Designing a nanobody against a CN hydrolase domain-containing protein

The target is a CN hydrolase domain-containing protein from Campylobacterota: MYNGKLQIELVNFYSTNDYEKNLKKIIQIIKNSTSDLLLFPEVALTGFDYKNWQKANKFGEFAIDELSKLNKAFALTLILENKNYFCFFDNGLIYKRAKFNLFGYETKYFEIGDKPDIFEWRGLKLGNLICFELRFLEYWEKFKGVDLILVPSRWGKERINHFKTLNKALSLSTQSQILAVNSANEKAYGCSFDGWGEGVGFDNEKIITFVDLEKNKKIRKKLNIGIK

The starting nanobody, numbered sequentially rather than by an antibody scheme: QVQLQESGGGLVQPGGSLRLSCAASGFTFDYFGDSWVRQAPGEGREWVSSINRDGGTAMYADSVKGRFTIARDNVKNTLYLLMDSLKSDDTAVYYCARRTTSSSGYVSIYWGQGTQVTVSS

In silico complex, binder last:
Amino acid sequence: MYNGKLQIELVNFYSTNDYEKNLKKIIQIIKNSTSDLLLFPEVALTGFDYKNWQKANKFGEFAIDELSKLNKAFALTLILENKNYFCFFDNGLIYKRAKFNLFGYETKYFEIGDKPDIFEWRGLKLGNLICFELRFLEYWEKFKGVDLILVPSRWGKERINHFKTLNKALSLSTQSQILAVNSANEKAYGCSFDGWGEGVGFDNEKIITFVDLEKNKKIRKKLNIGIK
Amino acid sequence: QVQLQESGGGLVQPGGSLRLSCAASGFTFDYFGDSWVRQAPGEGREWVSSINRDGGTAMYADSVKGRFTIARDNVKNTLYLLMDSLKSDDTAVYYCARRTTSSSGYVSIYWGQGTQVTVSS
Repeated sequence: MYNGKLQIELVNFYSTNDYEKNLKKIIQIIKNSTSDLLLFPEVALTGFDYKNWQKANKFGEFAIDELSKLNKAFALTLILENKNYFCFFDNGLIYKRAKFNLFGYETKYFEIGDKPDIFEWRGLKLGNLICFELRFLEYWEKFKGVDLILVPSRWGKERINHFKTLNKALSLSTQSQILAVNSANEKAYGCSFDGWGEGVGFDNEKIITFVDLEKNKKIRKKLNIGIK
Repeated sequence: QVQLQESGGGLVQPGGSLRLSCAASGFTFDYFGDSWVRQAPGEGREWVSSINRDGGTAMYADSVKGRFTIARDNVKNTLYLLMDSLKSDDTAVYYCARRTTSSSGYVSIYWGQGTQVTVSS
């Protein structure tokens, strides 16, 4: 990214009980997009389909291969190998990590993955927090000063105000660009917040927004509290 | 112990062709594909091409579309780059790269040693 500017598409996707229909719709959104990066919610293809657990895992195997064929940058999570995998694609799969901090009923079905870590995309440093992981401040410390933090979620509608508040606090604390989406099956909410906590929060199914990463570098210099 | 080894580079005239090979060993199953990346003198690394893990879908940088072909032989565990209609701009060290999940559970990228391609009259 030579000028630090990105066009981002944030999708608070509604997942049906038809996995193939969900995948086809996601692929269509990606293929029709002019954005540099798209973000979809946690388990957007299947939901938390504990009733059909083996089917959901097998579909994850199929879907990761199908999504790897697309020539766009995008991210979502998949049920794969009894884990909740964050997957980041850019002309094929380039990063995956399984959710570490499991919530409630997830502990009965999912295996524990790996703690959040920094990965690279096009010379940028990225972090990822999958839904419930947003509550764990040790990861915020690790992500201070990264370029982007991606937060795909299926956050319960009764606590949507926690999700809104935590994402804004994350942007302020890390002085990083936060890109978050939530499943419309719970409550549509997404955001793009900069290091001042400014930007857009939205309730629509999707938006296209623009990010200027040089702004965050200027904020870090101005605040001068040891975040580079 | 994982290894990637490139071969097939050399000196070629403009308009000529080369086939690069990358032998891979020691990798376990994973969902990642393979890539070719090049580095011209004094430049950063430039992505050239990628292929998905089953070899069925290839992607190319705009600068090489129509001239280069990536292929993967899963039996021989070898990645290829067929380069046609070579230009002086294609002069670079070419690296193959593969991502995989390490024993610690994190994604690592592995590089070969590189093979020199020089396009000159």

All structures and binding outcomes here are predictions, with no measurements behind them.

1. The nanobody's Y106, in CDR3, rests against target D114 and D117 and hydrogen-bonds to the backbone of K115. What does the swap Y106W do? Result: It is predicted to impair binding severely, and the starting design remains the running best. The variant cannot be placed reliably on the target. Tryptophan is bulkier and lacks the hydroxyl, so it probably fits this target loop poorly.

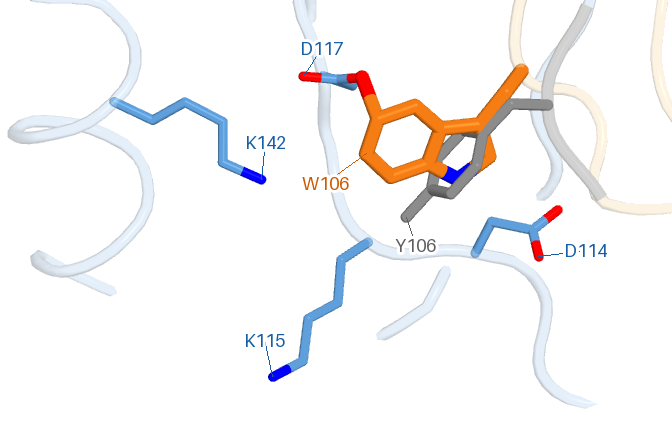
Y106W near target D114, K115, D117 and K142, with the old side chain gray, the new one orange and target residues blue. In every panel, a dashed line is a polar contact in that particular model; some don't hold up in repeat predictions, and the text doesn't count them.

2. In CDR2, M59 lies against the target loop residues K69 and N91. How does M59H fare? Result: It is expected to enhance affinity and becomes the running best. H59 keeps those contacts and adds hydrogen bonds to target N71 and the S68 backbone. The nanobody's N52 also gains packing against S68 and a hydrogen bond to its backbone. A rigid ring may seat CDR2 better than flexible methionine does.

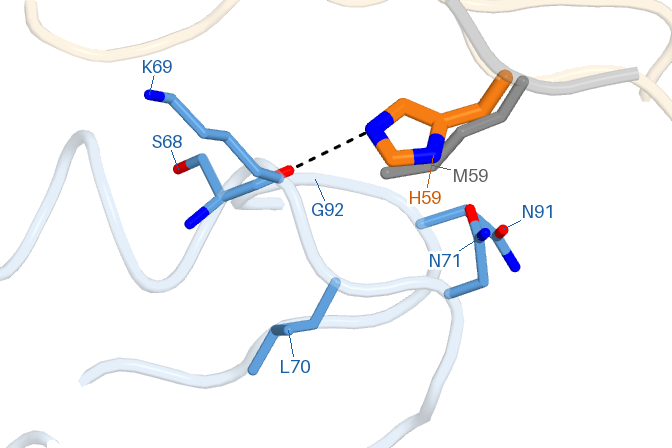
M59H among target S68, K69, L70, N71, N91 and G92.

3. Y31, in CDR1, sits against target I64, L80 and E81 and hydrogen-bonds to E81. What follows from Y31F? Result: The variant is far inferior by the score and is dropped. No dependable binding arrangement emerges. Only the hydroxyl is removed, which suggests that this group matters, though not necessarily through its bond to E81.

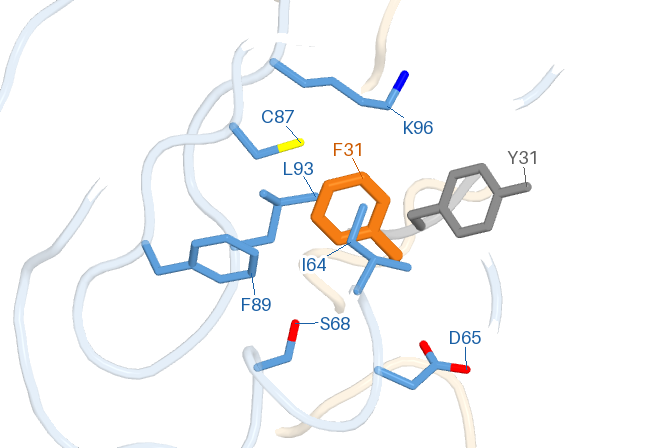
Y31F laid onto the earlier pose, with target I64, D65, S68, C87, F89, L93 and K96.

4. R53, in CDR2, forms a salt bridge with D65 on a target helix. What is the effect of R53G? Result: The swap is expected to hurt badly and is not kept. The nanobody's position becomes uncertain. Glycine has no side chain to pair with D65, and its flexibility may also loosen the loop.

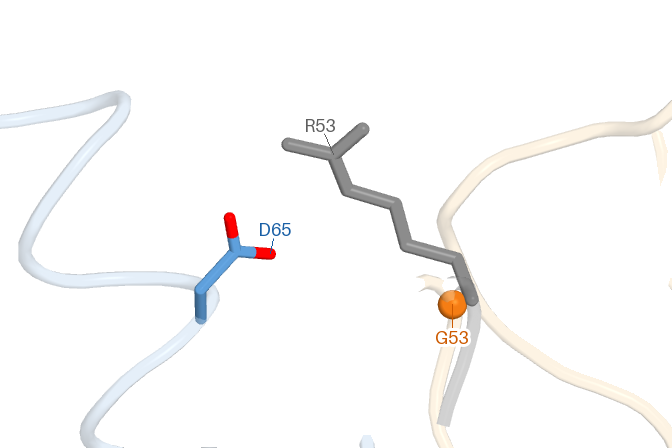
R53G laid onto the earlier pose, with target D65.

5. What happens with Y31P, which puts proline in place of the CDR1 tyrosine touching target I64, L80 and E81? Result: It is expected to reduce affinity sharply, so Y31 stays. The nanobody adopts a different pose, in which P31 makes no lasting contact with the target. Proline probably cannot cover the same surface, and it may bend the loop as well.

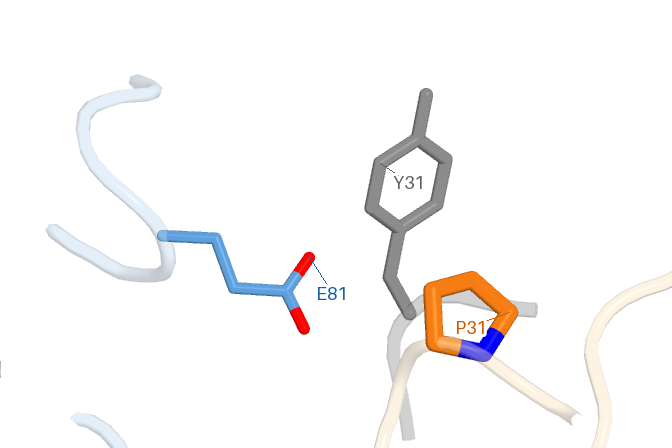
Y31P with target E81, the old binder laid onto the variant's pose.

6. D30, in CDR1, makes a salt bridge with K96 on a target strand. How does D30Q compare with the running best? Result: By the score it is far inferior, and D30 is retained. The modelled complex is too uncertain to interpret. Glutamine is longer and neutral, so losing the charge pair is a likely cause.

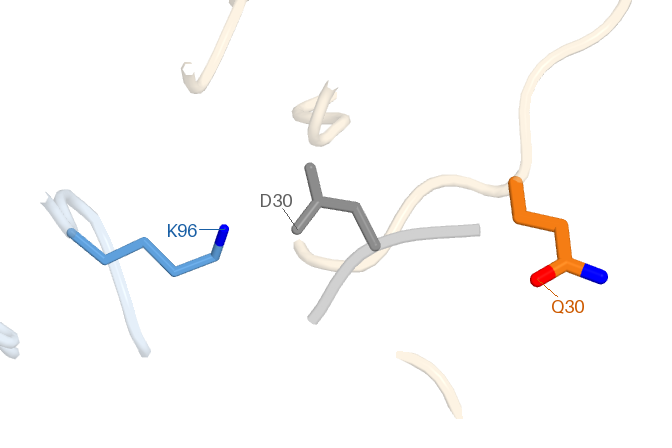
D30Q on the earlier pose, beside target K96.

7. The swap Y31Q offers an amide where the nanobody's tyrosine meets target I64, L80 and E81. Does it help or hurt? Result: It is expected to hurt greatly and is set aside. No clear placement is found. Glutamine can form hydrogen bonds, but it probably cannot replace a broad ring against nonpolar I64 and L80.

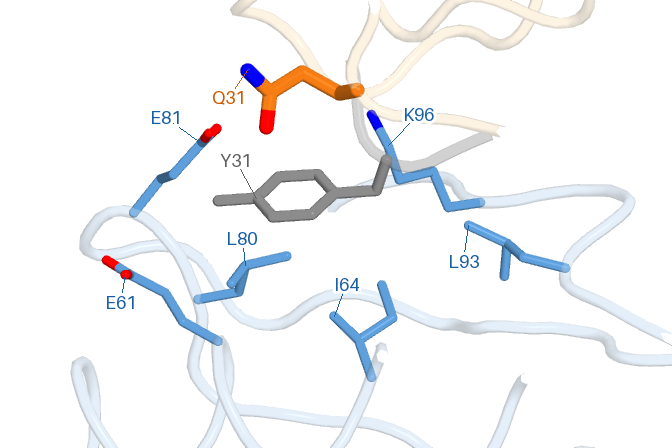
Y31Q on the earlier pose, with target E61, I64, L80, E81, L93 and K96.

8. What does Y31N do, with a shorter amide at the same CDR1 position facing target I64, L80 and E81? Result: The swap is predicted to impair binding strongly, leaving the M59H design as the running best. The variant has no trustworthy pose. Asparagine plausibly lacks both the reach and the nonpolar surface of tyrosine.

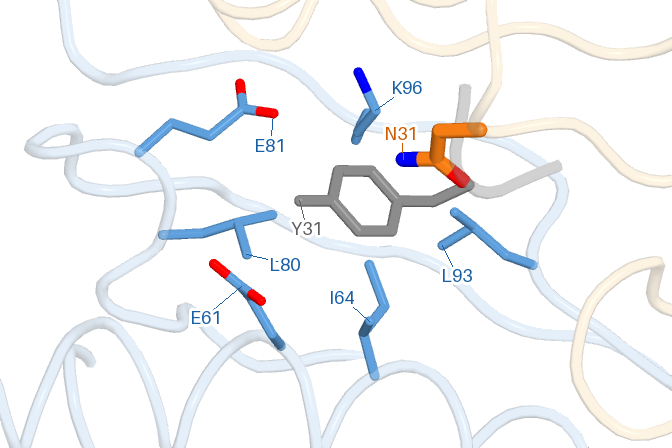
Y31N on the earlier pose, with target E61, I64, L80, E81, L93 and K96.

9. N52, in CDR2, touches target S68 and hydrogen-bonds to its backbone. What comes of N52T? Result: Predicted binding is essentially unchanged, and the running best keeps N52. Threonine still lies against S68 but makes no hydrogen bond, suggesting that this bond contributes little.

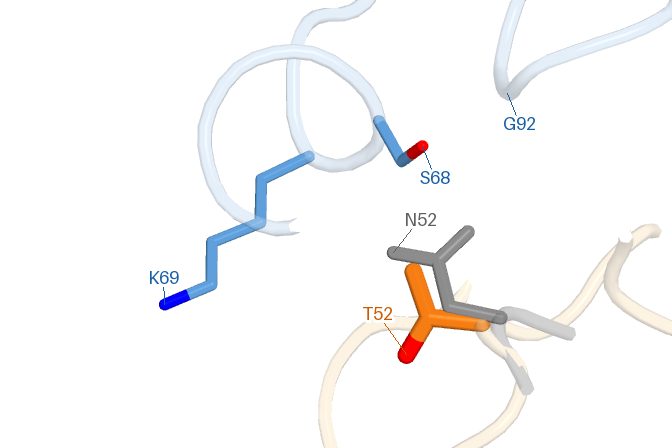
N52T beside target S68, K69 and G92.

10. The nanobody's H59 contacts target K69 and N91 and hydrogen-bonds to N71 and the S68 backbone. How does H59F fare? Result: It is predicted to improve binding and becomes the running best. F59 gives up those hydrogen bonds and lies across target K69, L70, N71 and N91. Elsewhere, nanobody Y31 loses its hydrogen bond to target E81, N52 loses its bond to the S68 backbone, and framework W47 no longer touches N91. Broad packing by a ring seems to outweigh these losses.

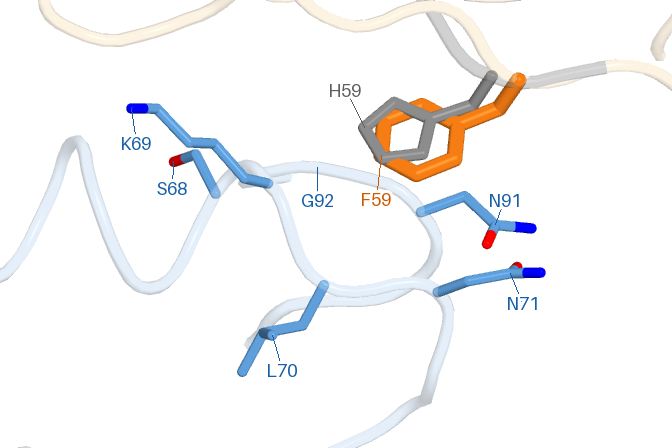
H59F among target S68, K69, L70, N71, N91 and G92.

11. In the running best, CDR2 residue N52 now just grazes target K69. What does N52S do? Result: It is expected to reduce affinity greatly and is discarded. The nanobody sits differently, with S52 only brushing target E61. The light contact made by N52 does not explain so large an effect.

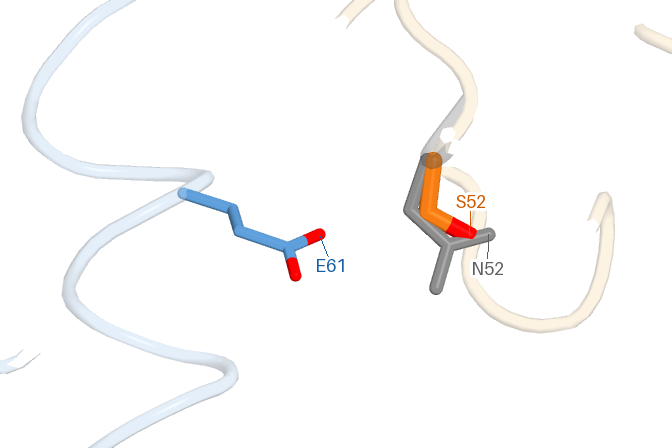
N52S with target E61, the old binder laid onto the variant's pose.

12. S104, in CDR3, makes glancing contact with target D114. What is the effect of S104E? Result: The variant is far inferior by the score, so S104 stays. Its position on the target is unresolved. Glutamate brings extra bulk and a negative charge near acidic D114, making repulsion or crowding a reasonable explanation.

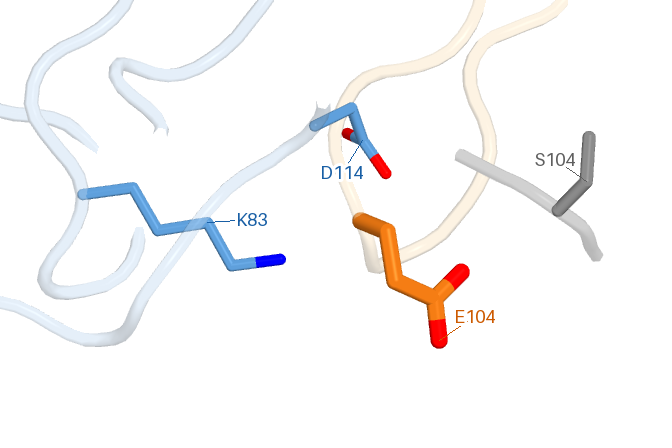
S104E on the earlier pose, with target K83 and D114.

13. The nanobody's R53 pairs with target D65 in a salt bridge. What follows from R53K? Result: The swap is predicted to impair binding heavily and is not carried forward. No convincing complex emerges. Since lysine and glycine both fare poorly, positive charge alone seems insufficient, and D65 may need arginine's reach and its flat, hydrogen-bonding tip.

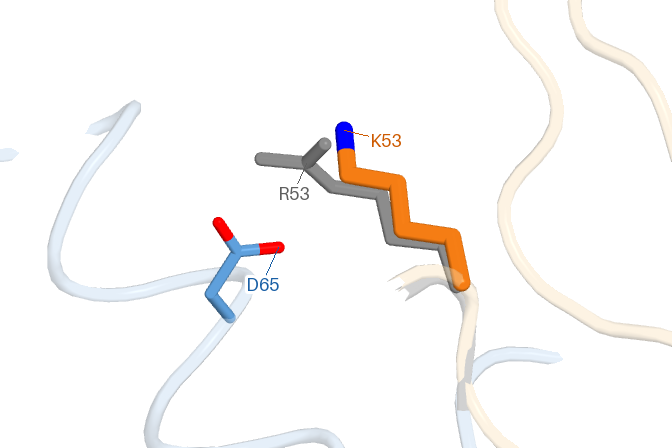
R53K on the earlier pose, beside target D65.

14. F32, in CDR1, lies along target L93 and the strand residues I94, Y95 and K96. How does F32V compare? Result: It is expected to hurt severely, and F32 is kept. The variant cannot be positioned with any certainty. Small, branched valine probably cannot span the stretch that the phenyl ring covers.

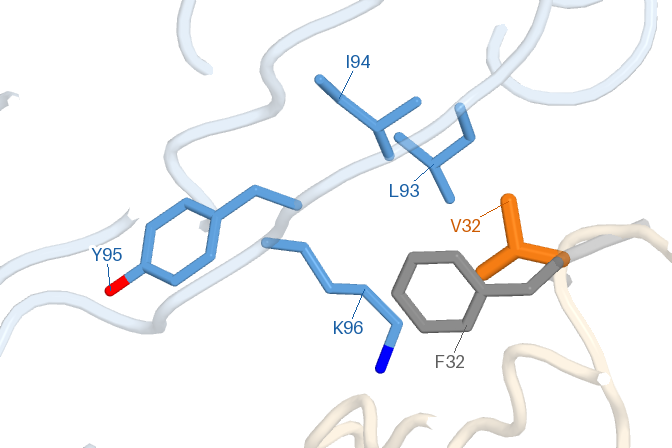
F32V on the earlier pose, with target L93, I94, Y95 and K96.

15. With F59 in place, the nanobody's Y31 rests on target I64 and L80 without bonding to E81. What does Y31N do in this setting? Result: It is again expected to reduce affinity sharply, and Y31 remains. No reliable pose is found. The E81 bond is already absent, so tyrosine's value here more likely lies in its packing or in shaping CDR1.

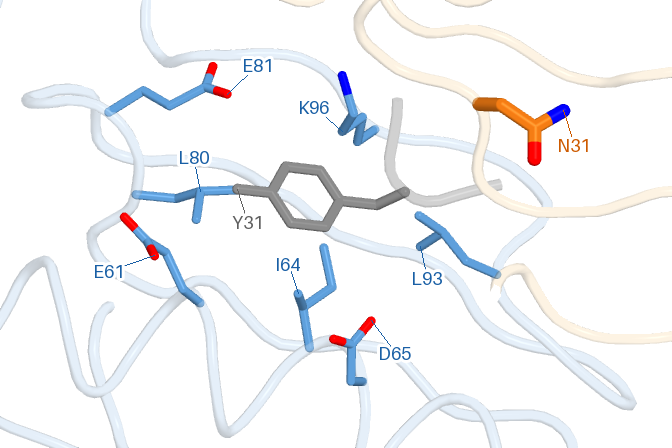
Y31N on the earlier pose, with target E61, I64, D65, L80, E81, L93 and K96.

16. R99, in CDR3, leans on target I94 and hydrogen-bonds to its backbone. What happens with R99K? Result: The variant is inferior by the score, though less drastically than the other losing variants, and R99 stays. K99 preserves the interactions with I94, but nanobody Y106 loses its packing on target D114 and its hydrogen bond to the K115 backbone. Arginine may help hold CDR3 in a shape that positions Y106.

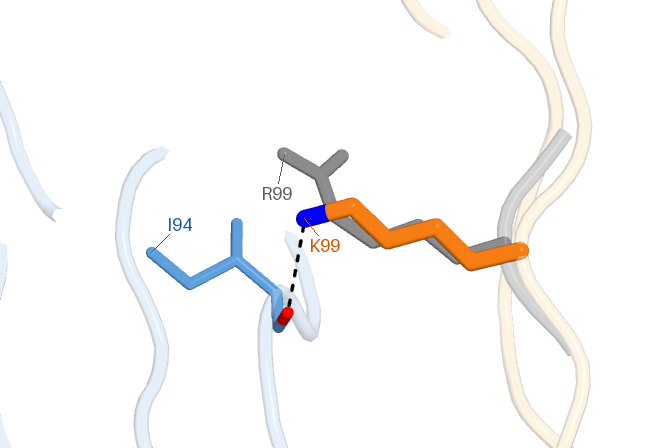
R99K beside target I94.

The overall best design differs from the start only by M59F, reached by way of histidine, and is far superior to it by the score. Its interface is predicted with confidence, and its sequence is: QVQLQESGGGLVQPGGSLRLSCAASGFTFDYFGDSWVRQAPGEGREWVSSINRDGGTAFYADSVKGRFTIARDNVKNTLYLLMDSLKSDDTAVYYCARRTTSSSGYVSIYWGQGTQVTVSS

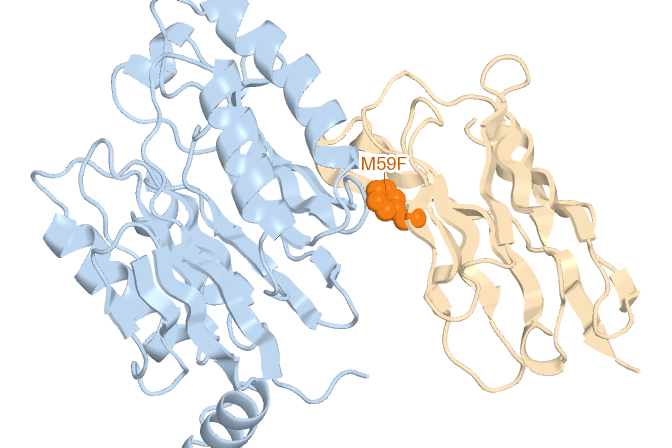
The whole final complex, with the target pale blue, the nanobody pale orange and the M59F side chain as orange spheres.

The predictions favor a binder that combines aromatic packing with specific charge pairs. At nanobody position 59 they favor a ring, phenylalanine over histidine, against target K69, L70, N71 and N91. They also favor Y31 on target I64 and L80, F32 along target L93 to K96, and Y106 at the target loop bearing D114, K115 and D117. The salt bridges join nanobody D30 to target K96 and nanobody R53 to target D65, while R99 holds the backbone of target I94. Nanobody T57, T101 and V107 contact target K69, K96 and Y95 respectively, but no variant tests them.

The predictions argue against shrinking the CDR1 rings, neutralizing either salt bridge, replacing R53 or R99 with lysine, or placing glutamate at 104 near target D114. Even exchanging one aromatic for another is costly in Y31F and Y106W. Position 52 accepts threonine alongside H59 but not serine alongside F59, so a residue with little target contact is not necessarily free to change.